Student: The target is an antitoxin Xre/MbcA/ParS-like toxin-binding domain-containing protein from Pseudomonadota. Its site mixes aromatic and aliphatic helix surface with charged side chains and an exposed loop. How can an antibody Fv cover the greasy parts while satisfying the polar ones?

The target sequence is MNQPLFNTVSDDYIGFHKEGVKKVVNFLNFHNNEVSKATGQTVKSIRYDERMPRELKERLEEIGNLINLTANYFQGDLEKTTLWFNTRNPLLGDMSPKEMIAFGRYEKLRKFILNAISGIKP

The starting Fv, numbered sequentially along each chain, is VH: EVQLVESGGGLVQPGRSLRLSCAASGFTLSDYSMHWARQVPGKGLEWVSGIDGVYGLIEYADSVKGRFAMSRDNAKNSLYLEMNSLRTEDTALYYCAKELETERLWYYNGMDVWGQGTTVTVSS VL: DIQMTQSPSSLSASVGDRVTITCRASQSISDLLSWYQQKPGKAPKLLINSASTLQSGVPPWFSGSGSGTDFTLTISSLQPEDFATYYCQQYLNTPLTFGQGTKVEIK

A model of the two together, with the target as the first chain:
């Protein structure tokens, strides 16, 4: 009956599976220092060509999948999804979802989104 | 059937305190986000404070922050606004209001049920 | 803070007229906007939520449109009971700001 939350999959609304994980950075409008904090990579190691560090790619893919899941919840409305990611949320300690990612708080944001989409009240 | 009834308004001098109450009937108050709003007679509406229905998180307008305290008593199905250090600009009709059912990712919503209000006059 | 600017501030109209009231947000708020009707001595009544969703019990000659920054409340055929003040309100973020109101008066 209930599917595990970790099995939730969505369409590639921001296009990063096809066009690369730079789409995730572009969606969040991150500078390199924000990418560094969000992914645990040094600023100097950040690159998006074929020499991209595997861990950088994997962490951006995780973030991209979460953005796509959120966009799916908004029925593919990317403008509304972008607005949500940029808007201060009191349940996130007055941070925006974008800021949660930029300050390395991805896992807290992920749990918040998955709980909200599943209908689970804390 | 769903109703909100405010009480506790009156005439007070600047610097004094007043406590407003809002009694809810026909629904469980703690299932919804709740708000206080105010209106100077013949003027527009101003949001004052709100309490989240899930976590009980409370927010205030900058004009009242530090002076007003909102609270909720679930056993009495009632909402309160403790107003301290009152100023003449706090003079208004005060409403309590209930949000529509909450969207899961968006924290706020429109307010579908309002009380009739209670008048607060702050005058020397 | 998100400012909401309504226009006009007042208007005069006759029964049967088409009335249009606009509301502009100082930033994009998507469709997170409500319209309220308030009659003298009464509490506000929610007419429209999510920019365009007509609330239960609201007459079908009310409609709302818009997204982003520009929103419209339309009364397609004004009735005697529709003479009131109308407010928009954004609920993207606190403070939950209202427009200044539009008073609709009988001509």
């Amino acid at each position: 009956m209930n599917q595990p939350l970790f099995n939730t999959v969505s369409d590639d609304y921001i296009g990063f599976h096809k066009e690369g994980v730079k789409k995730v950075v572009n969606f969040l409008n991150f500078h390199n220092n924000e990418v560094s904090k969000a992914t645990g990579q040094t600023v100097k190691s950040i690159r998006y060509d074929e020499r991209m560090p595997r861990e950088l790619k994997e962490r951006l893919e995780e973030i991209g999948n979460l953005i796509n899941l959120t966009a799916n919840y908004f029925q593919g409305d990317l403008e509304k999804t972008t607005l949500w990611f940029n808007t201060r949320n009191p349940l996130l300690g007055d941070m925006s979802p974008k800021e949660m990612i930029a300050f390395g708080r991805y896992e807290k944001l992920r749990k918040f989104i998955l709980n909200a989409i599943s209908g689970i009240k804390p | 059937e769903v109703q909100l009834v405010e009480s506790g308004g009156g005439l007070v001098q600047p610097g004094r305190s007043l406590r407003l109450s809002c009694a809810a009937s026909g629904f469980t108050l703690s299932d919804y986000s709740m708000h206080w709003a105010r209106q100077v007679p013949g003027k527009g509406l101003e949001w004052v404070s709100g309490i989240d229905g899930v976590y009980g998180l409370i927010e205030y307008a900058d004009s009242v922050k530090g002076r007003f305290a909102m609270s909720r008593d679930n056993a009495k199905n009632s909402l309160y606004l403790e107003m301290n250090s009152l100023r003449t600009e706090d003079t208004a009709l005060y409403y309590c209001a209930k949000e529509l059912e909450t969207e899961r990712l968006w924290y706020y919503n429109g307010m579908d049920v309002w009380g009739q209000g209670t008048t607060v006059t702050v005058s020397s | 803070d998100i400012q909401m600017t309504q226009s006009p501030s007042s208007l005069s109209a006759s029964v049967g007229d088409r009335v249009t009231i606009t509301c502009r947000a100082s930033q994009s708020i998507s469709d997170l906007l409500s319209w309220y009707q308030q009659k003298p001595g009464k509490a506000p009544k929610l007419l429209i939520n999510s920019a365009s969703t007509l609330q239960s019990g609201v007459p079908p000659w009310f409609s709302g449109s818009g997204s982003g920054t520009d929103f419209t409340l339309t009364i397609s055929s004004l009735q005697p009971e529709d003479f009131a003040t109308y407010y928009c309100q954004q609920y993207l973020n606190t403070p939950l700001t209202f427009g200044q109101g539009t008073k609709v008066e009988i001509k």

Tutor: All structures and outcomes here are computed predictions, untested by experiment. At the start, heavy-chain CDR-H3 lies against the target's Tyr73, Phe74 and Trp84, CDR-H2 meets its loop at Pro90 and Leu91, and both chains offer polar partners to its charges.

Student: What does heavy-chain E103W do in CDR-H3?

Tutor: It is predicted to be advantageous. Glu103 only grazes the target's Tyr73, whereas tryptophan rests against its Lys121 and Pro122. The broad ring probably buries enough surface to outweigh a lost hydrogen bond from light-chain Asn93 to the target's Arg88 backbone. This becomes the parent sequence.

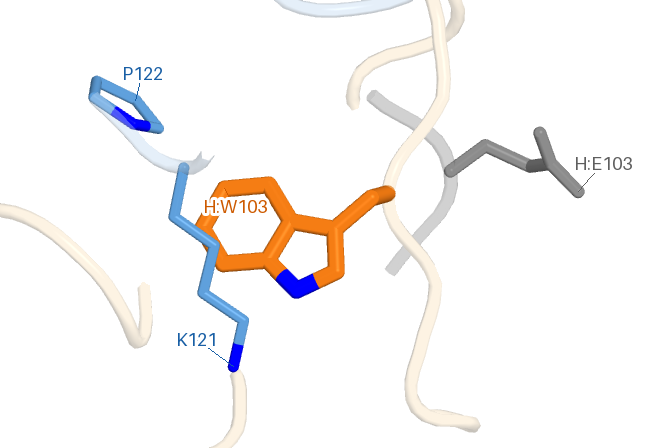
Heavy-chain E103W near target Lys121 and Pro122, with the old binder laid onto the new pose, the old side chain gray, the new one orange and target residues blue. Only one of the repeated predictions is pictured each time, with dashes for its possible hydrogen bonds; some don't hold up in repeat predictions, and the text doesn't count them.

Student: And heavy-chain W106F, in the same loop?

Tutor: It scores above the parent and is carried forward. Tryptophan touches the target's Phe74, Leu83, Trp84 and Thr87. Phenylalanine keeps Phe74 and Trp84, trades the others for Tyr73, Ile113, Ala116 and Ile117, and forms a backbone hydrogen bond to Trp84. The smaller ring seems to settle more readily between the helices.

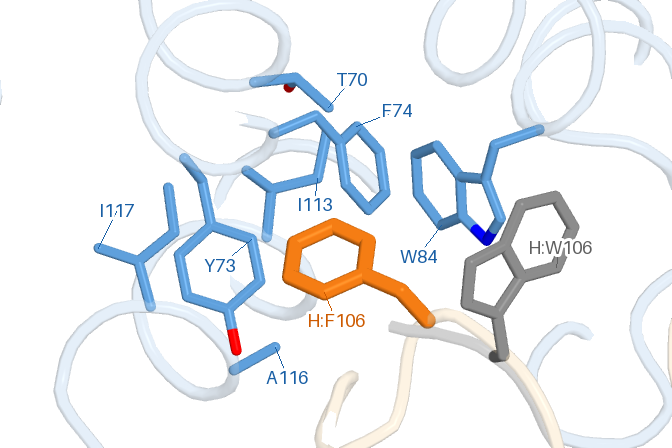
Heavy-chain W106F with target Tyr73, Phe74, Trp84, Ile113, Ala116 and Ile117.

Student: How about light-chain T94W in CDR-L3?

Tutor: That is predicted to be damaging, so threonine stays. Thr94 hydrogen-bonds to the target's Arg88, while tryptophan makes that link through its backbone and adds no packing. A small hydroxyl-bearing side chain may suit the charged neighbor better.

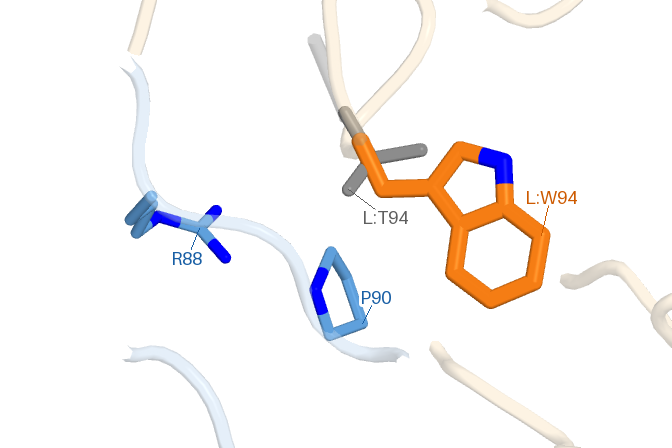
Light-chain T94W beside target Arg88 and Pro90.

Student: What happens with heavy-chain E59L in CDR-H2?

Tutor: It is predicted to be tolerated, scoring level with the parent, which is kept. Both side chains lean on the target's Pro90. Glu59's initial salt bridge to the target's Arg88 is absent in this parent, which may be why removing the charge costs nothing evident.

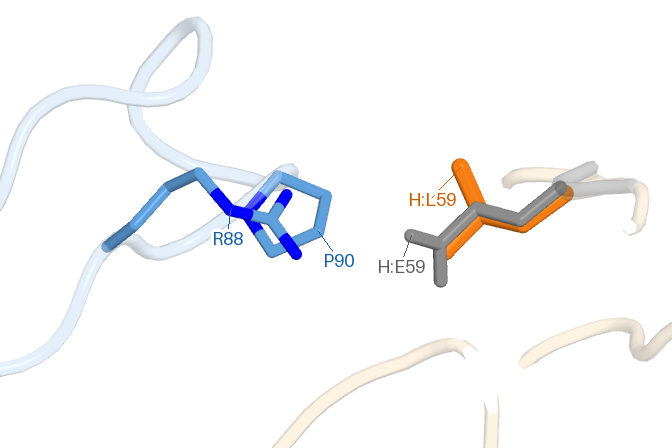
Heavy-chain E59L near target Arg88 and Pro90.

Student: Suppose heavy-chain L57Q/Y108W is combined with light-chain L92Y?

Tutor: The variant scores far below the parent and is dropped. In the parent, Leu57 in CDR-H2 covers the target's Pro90 and Leu91, Tyr108 in CDR-H3 skims Pro90, and Leu92 in CDR-L3 meets Leu83 and Thr87. The variant has no reliable placement. Added polarity or bulk at these contacts could be responsible, but no change can be singled out.

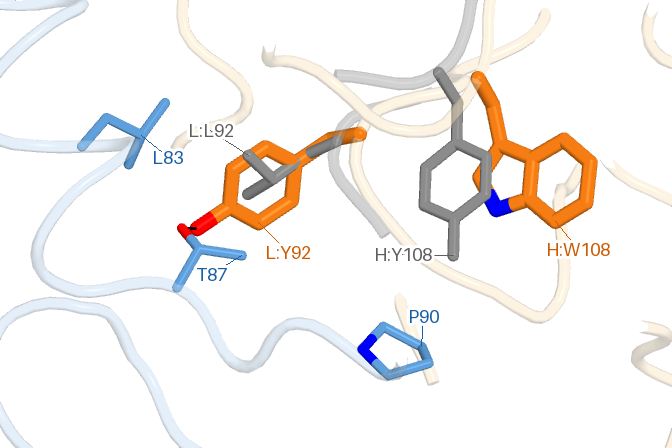
Light-chain L92Y and heavy-chain Y108W with target Leu83, Thr87 and Pro90.

Student: What about heavy-chain G53S/F106H/Y108L?

Tutor: This combination is predicted to be advantageous and becomes the parent sequence. Position 53 in CDR-H2 and position 108 give up marginal contacts with the target's Lys121 and Pro90, respectively, and the more polar His106 retains only Trp84. The gains lie elsewhere on the heavy chain: Asp52 reaches the target's Leu91, Tyr107 reaches Asn89, and the Leu105 backbone hydrogen-bonds to Tyr73. The loops may seat better overall, though the credit cannot be divided.

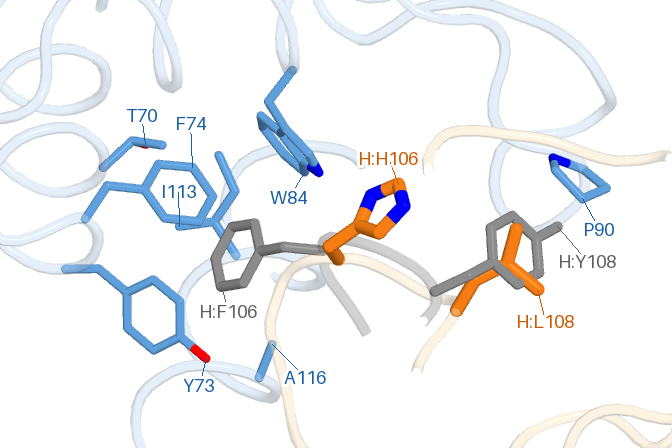
Heavy-chain F106H and Y108L with target Tyr73, Phe74, Trp84 and Pro90.

Student: How does heavy-chain L57M/H106V with light-chain N93G fare?

Tutor: It scores below the parent and is set aside. Methionine preserves leucine's contacts with the target's Pro90 and Leu91, and position 106 shifts from Trp84 to Phe74. Glycine in CDR-L3 gives up Asn93's contact with the target's Thr87 and its hydrogen bonds to Arg88. Heavy-chain Trp103 gains the target's Leu91, while light-chain Asp31 loses packing against Lys80. Removing the amide is a plausible cause, but it is not isolated.

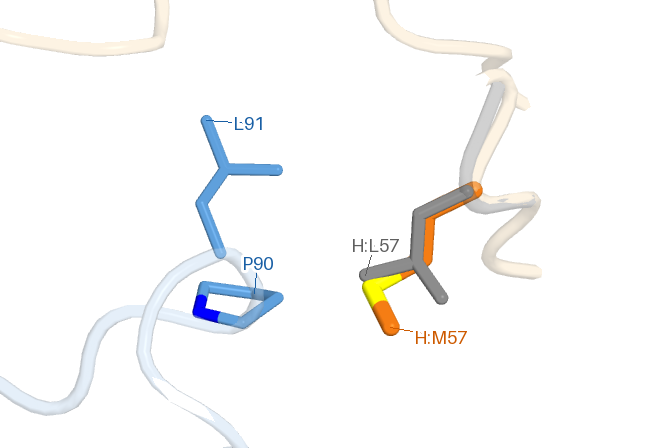
Heavy-chain L57M beside target Pro90 and Leu91.

Student: And heavy-chain L105S in CDR-H3?

Tutor: The prediction is that it is severely damaging, so leucine remains. Leu105 nestles among the target's Tyr73, Phe74, Trp84, Phe112, Ile113 and Ala116. With serine, no dependable bound arrangement emerges. A short polar side chain presumably leaves this hydrophobic pocket unfilled, removing an anchor.

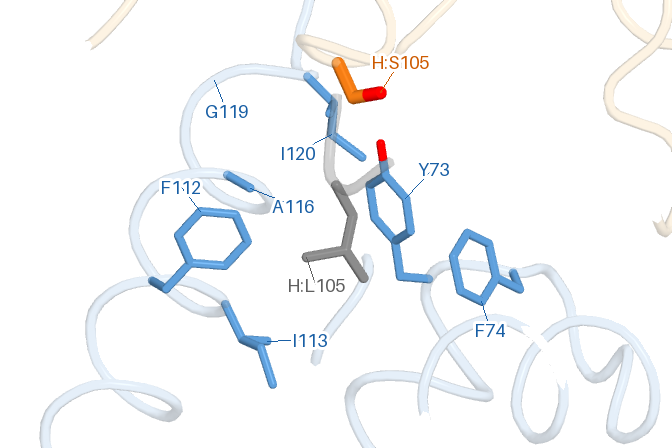
Heavy-chain L105S, laid onto the parent's pose, with target Tyr73, Phe74, Phe112, Ile113 and Ala116.

Student: What does light-chain L92F do?

Tutor: It falls far below the parent and is not kept. Phenylalanine touches the target's Leu83 and Thr87 just as leucine does. However, heavy-chain Glu59 loses the Arg88 salt bridge it has in this parent, heavy-chain Leu105 loses the target's Phe112, and light-chain Ser30 loses Lys80. The larger ring may nudge the whole Fv out of position.

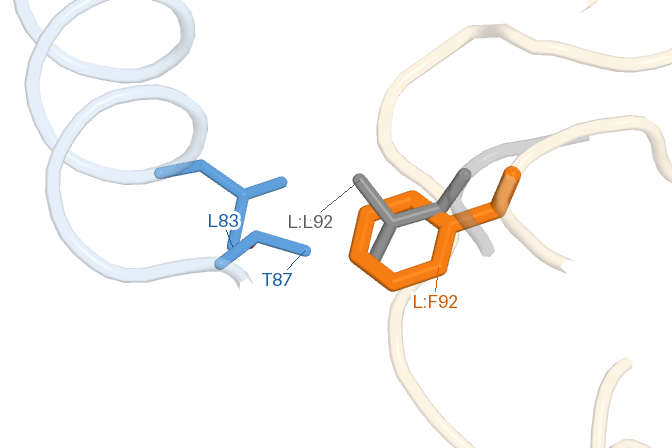
Light-chain L92F against target Leu83 and Thr87.

Student: How about heavy-chain Y107I in CDR-H3?

Tutor: This is predicted to be strongly damaging, and tyrosine stays. Isoleucine holds the target's Pro90 and Leu91 but misses Asn89. Heavy-chain Asp52 also leaves the target's Leu91, Trp103 leaves Gly119, and Leu105 loses its backbone hydrogen bond to Tyr73. The long, flat ring may both span the target loop and brace its binder neighbors.

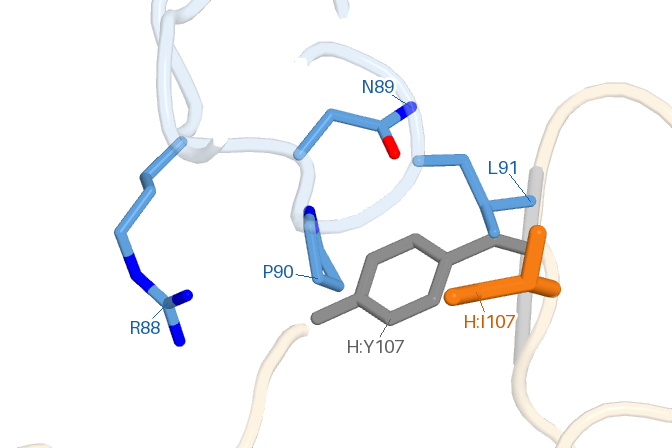
Heavy-chain Y107I beside target Arg88, Asn89, Pro90 and Leu91.

Student: What if heavy-chain L105M accompanies light-chain D31N/L32T?

Tutor: That variant scores far below the parent, which stands. Methionine occupies much of leucine's pocket, trading the target's Phe112 for Ile117 and adding a backbone hydrogen bond to Trp84. In CDR-L1, Asp31's salt bridge to the target's Lys80 becomes a hydrogen bond with neutral asparagine, and threonine loses Leu32's contact with that lysine. Light-chain Asn93 also loses the target's Thr87 and its bond to the Arg88 backbone, despite new packing on that arginine. A looser light-chain grip could explain the outcome, although methionine may contribute.

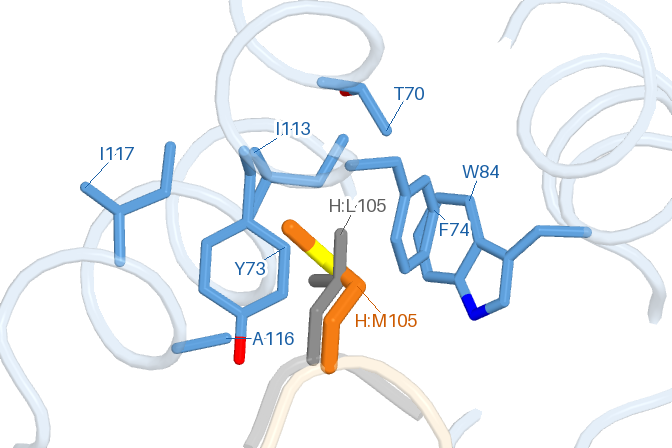
Heavy-chain L105M among target Tyr73, Phe74, Trp84, Ile113, Ala116 and Ile117.

Student: And heavy-chain R104P with light-chain D31N/L92F?

Tutor: Together they are predicted to be very damaging and are discarded. The parent's Arg104 only brushes the target's Tyr73 and Ala116, and the variant cannot be placed with confidence. Proline may distort CDR-H3, and asparagine cannot form Asp31's salt bridge, but L92F is heavily penalized by itself, so neither need be the cause.

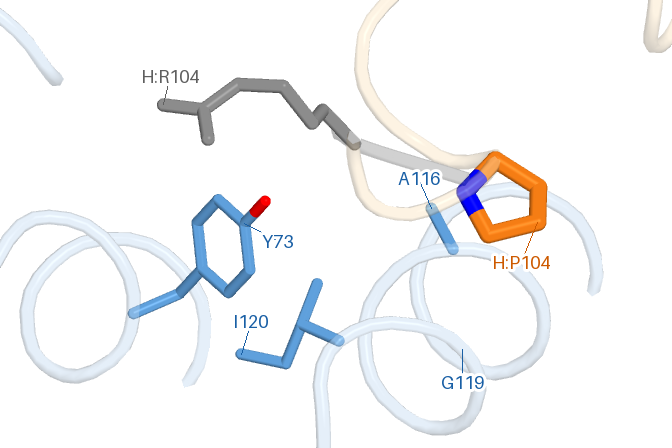
Heavy-chain R104P, laid onto the parent's pose, near target Tyr73 and Ala116.

Student: What comes of heavy-chain L57F/L105T/H106N?

Tutor: It scores far below the parent and is not adopted. These positions previously meet the target's Pro90 and Leu91, its hydrophobic pocket, and its Trp84, respectively; now the docking is too uncertain to assign contacts. Threonine, like serine, is probably too short and polar for the pocket, though the accompanying changes may matter too.

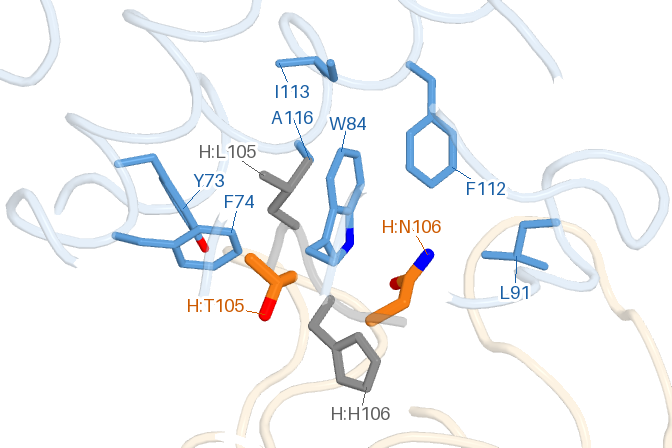
Heavy-chain L105T and H106N, laid onto the parent's pose, with target Tyr73, Phe74, Trp84 and Phe112.

Student: What about light-chain S30M in CDR-L1?

Tutor: It is predicted to be highly damaging, so serine is retained. Methionine keeps serine's contact with the target's Lys80 and adds Leu83, while light-chain Asp31 loses packing against Lys80 and heavy-chain Leu105 loses the target's Phe112. Crowding is possible, but these modest shifts hardly explain so large a drop.

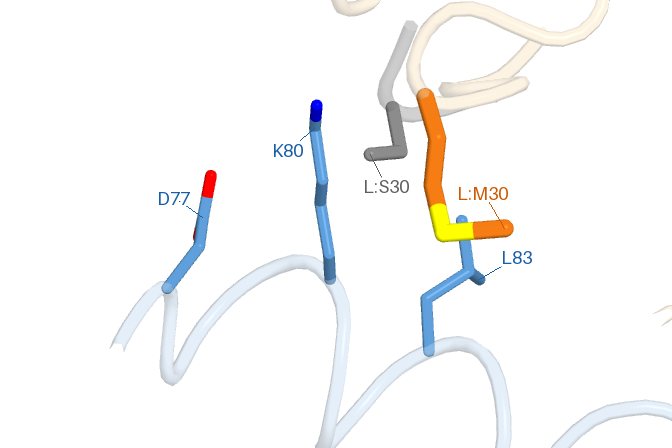
Light-chain S30M near target Asp77, Lys80 and Leu83.

Student: Which design is best overall?

Tutor: The one carrying heavy-chain G53S/E103W/W106H/Y108L, with the light chain unchanged. It scores far above the start and has a confidently predicted interface.

Its sequence is VH: EVQLVESGGGLVQPGRSLRLSCAASGFTLSDYSMHWARQVPGKGLEWVSGIDSVYGLIEYADSVKGRFAMSRDNAKNSLYLEMNSLRTEDTALYYCAKELETWRLHYLNGMDVWGQGTTVTVSS VL: DIQMTQSPSSLSASVGDRVTITCRASQSISDLLSWYQQKPGKAPKLLINSASTLQSGVPPWFSGSGSGTDFTLTISSLQPEDFATYYCQQYLNTPLTFGQGTKVEIK

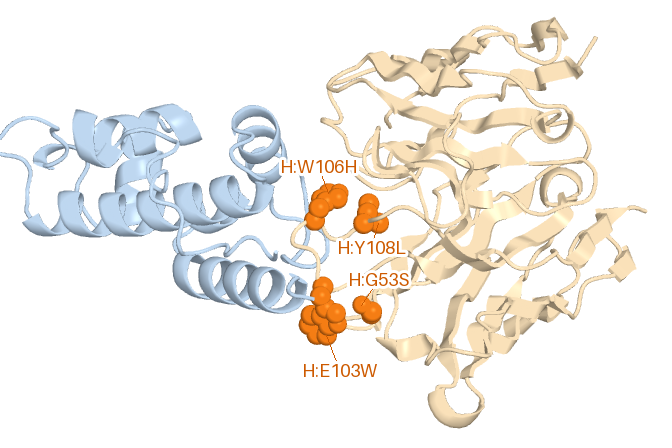
The whole final complex, with the target pale blue, the binder pale orange and side chains that differ from the start as orange spheres.

Student: So what does this target want from a binder?

Tutor: The predictions favor heavy-chain leucine at 105 in the pocket around the target's Tyr73, Phe74 and Trp84, with tyrosine at 107 across its Asn89, Pro90 and Leu91. They prefer tryptophan to glutamate at heavy-chain 103, and a ring smaller than tryptophan at 106, where histidine is supported only in combination.

On the light chain, they favor small Ser30, compact Leu92 against the target's Leu83 and Thr87, and Thr94 hydrogen-bonding to its Arg88. Light-chain Asp31 and Leu32 at the target's Lys80, and Asn93 at its Arg88, also seem worth keeping, though that evidence comes from combined changes. The predictions argue against short polar residues in the pocket, isoleucine at heavy-chain 107, and extra bulk at light-chain 30, 92 or 94.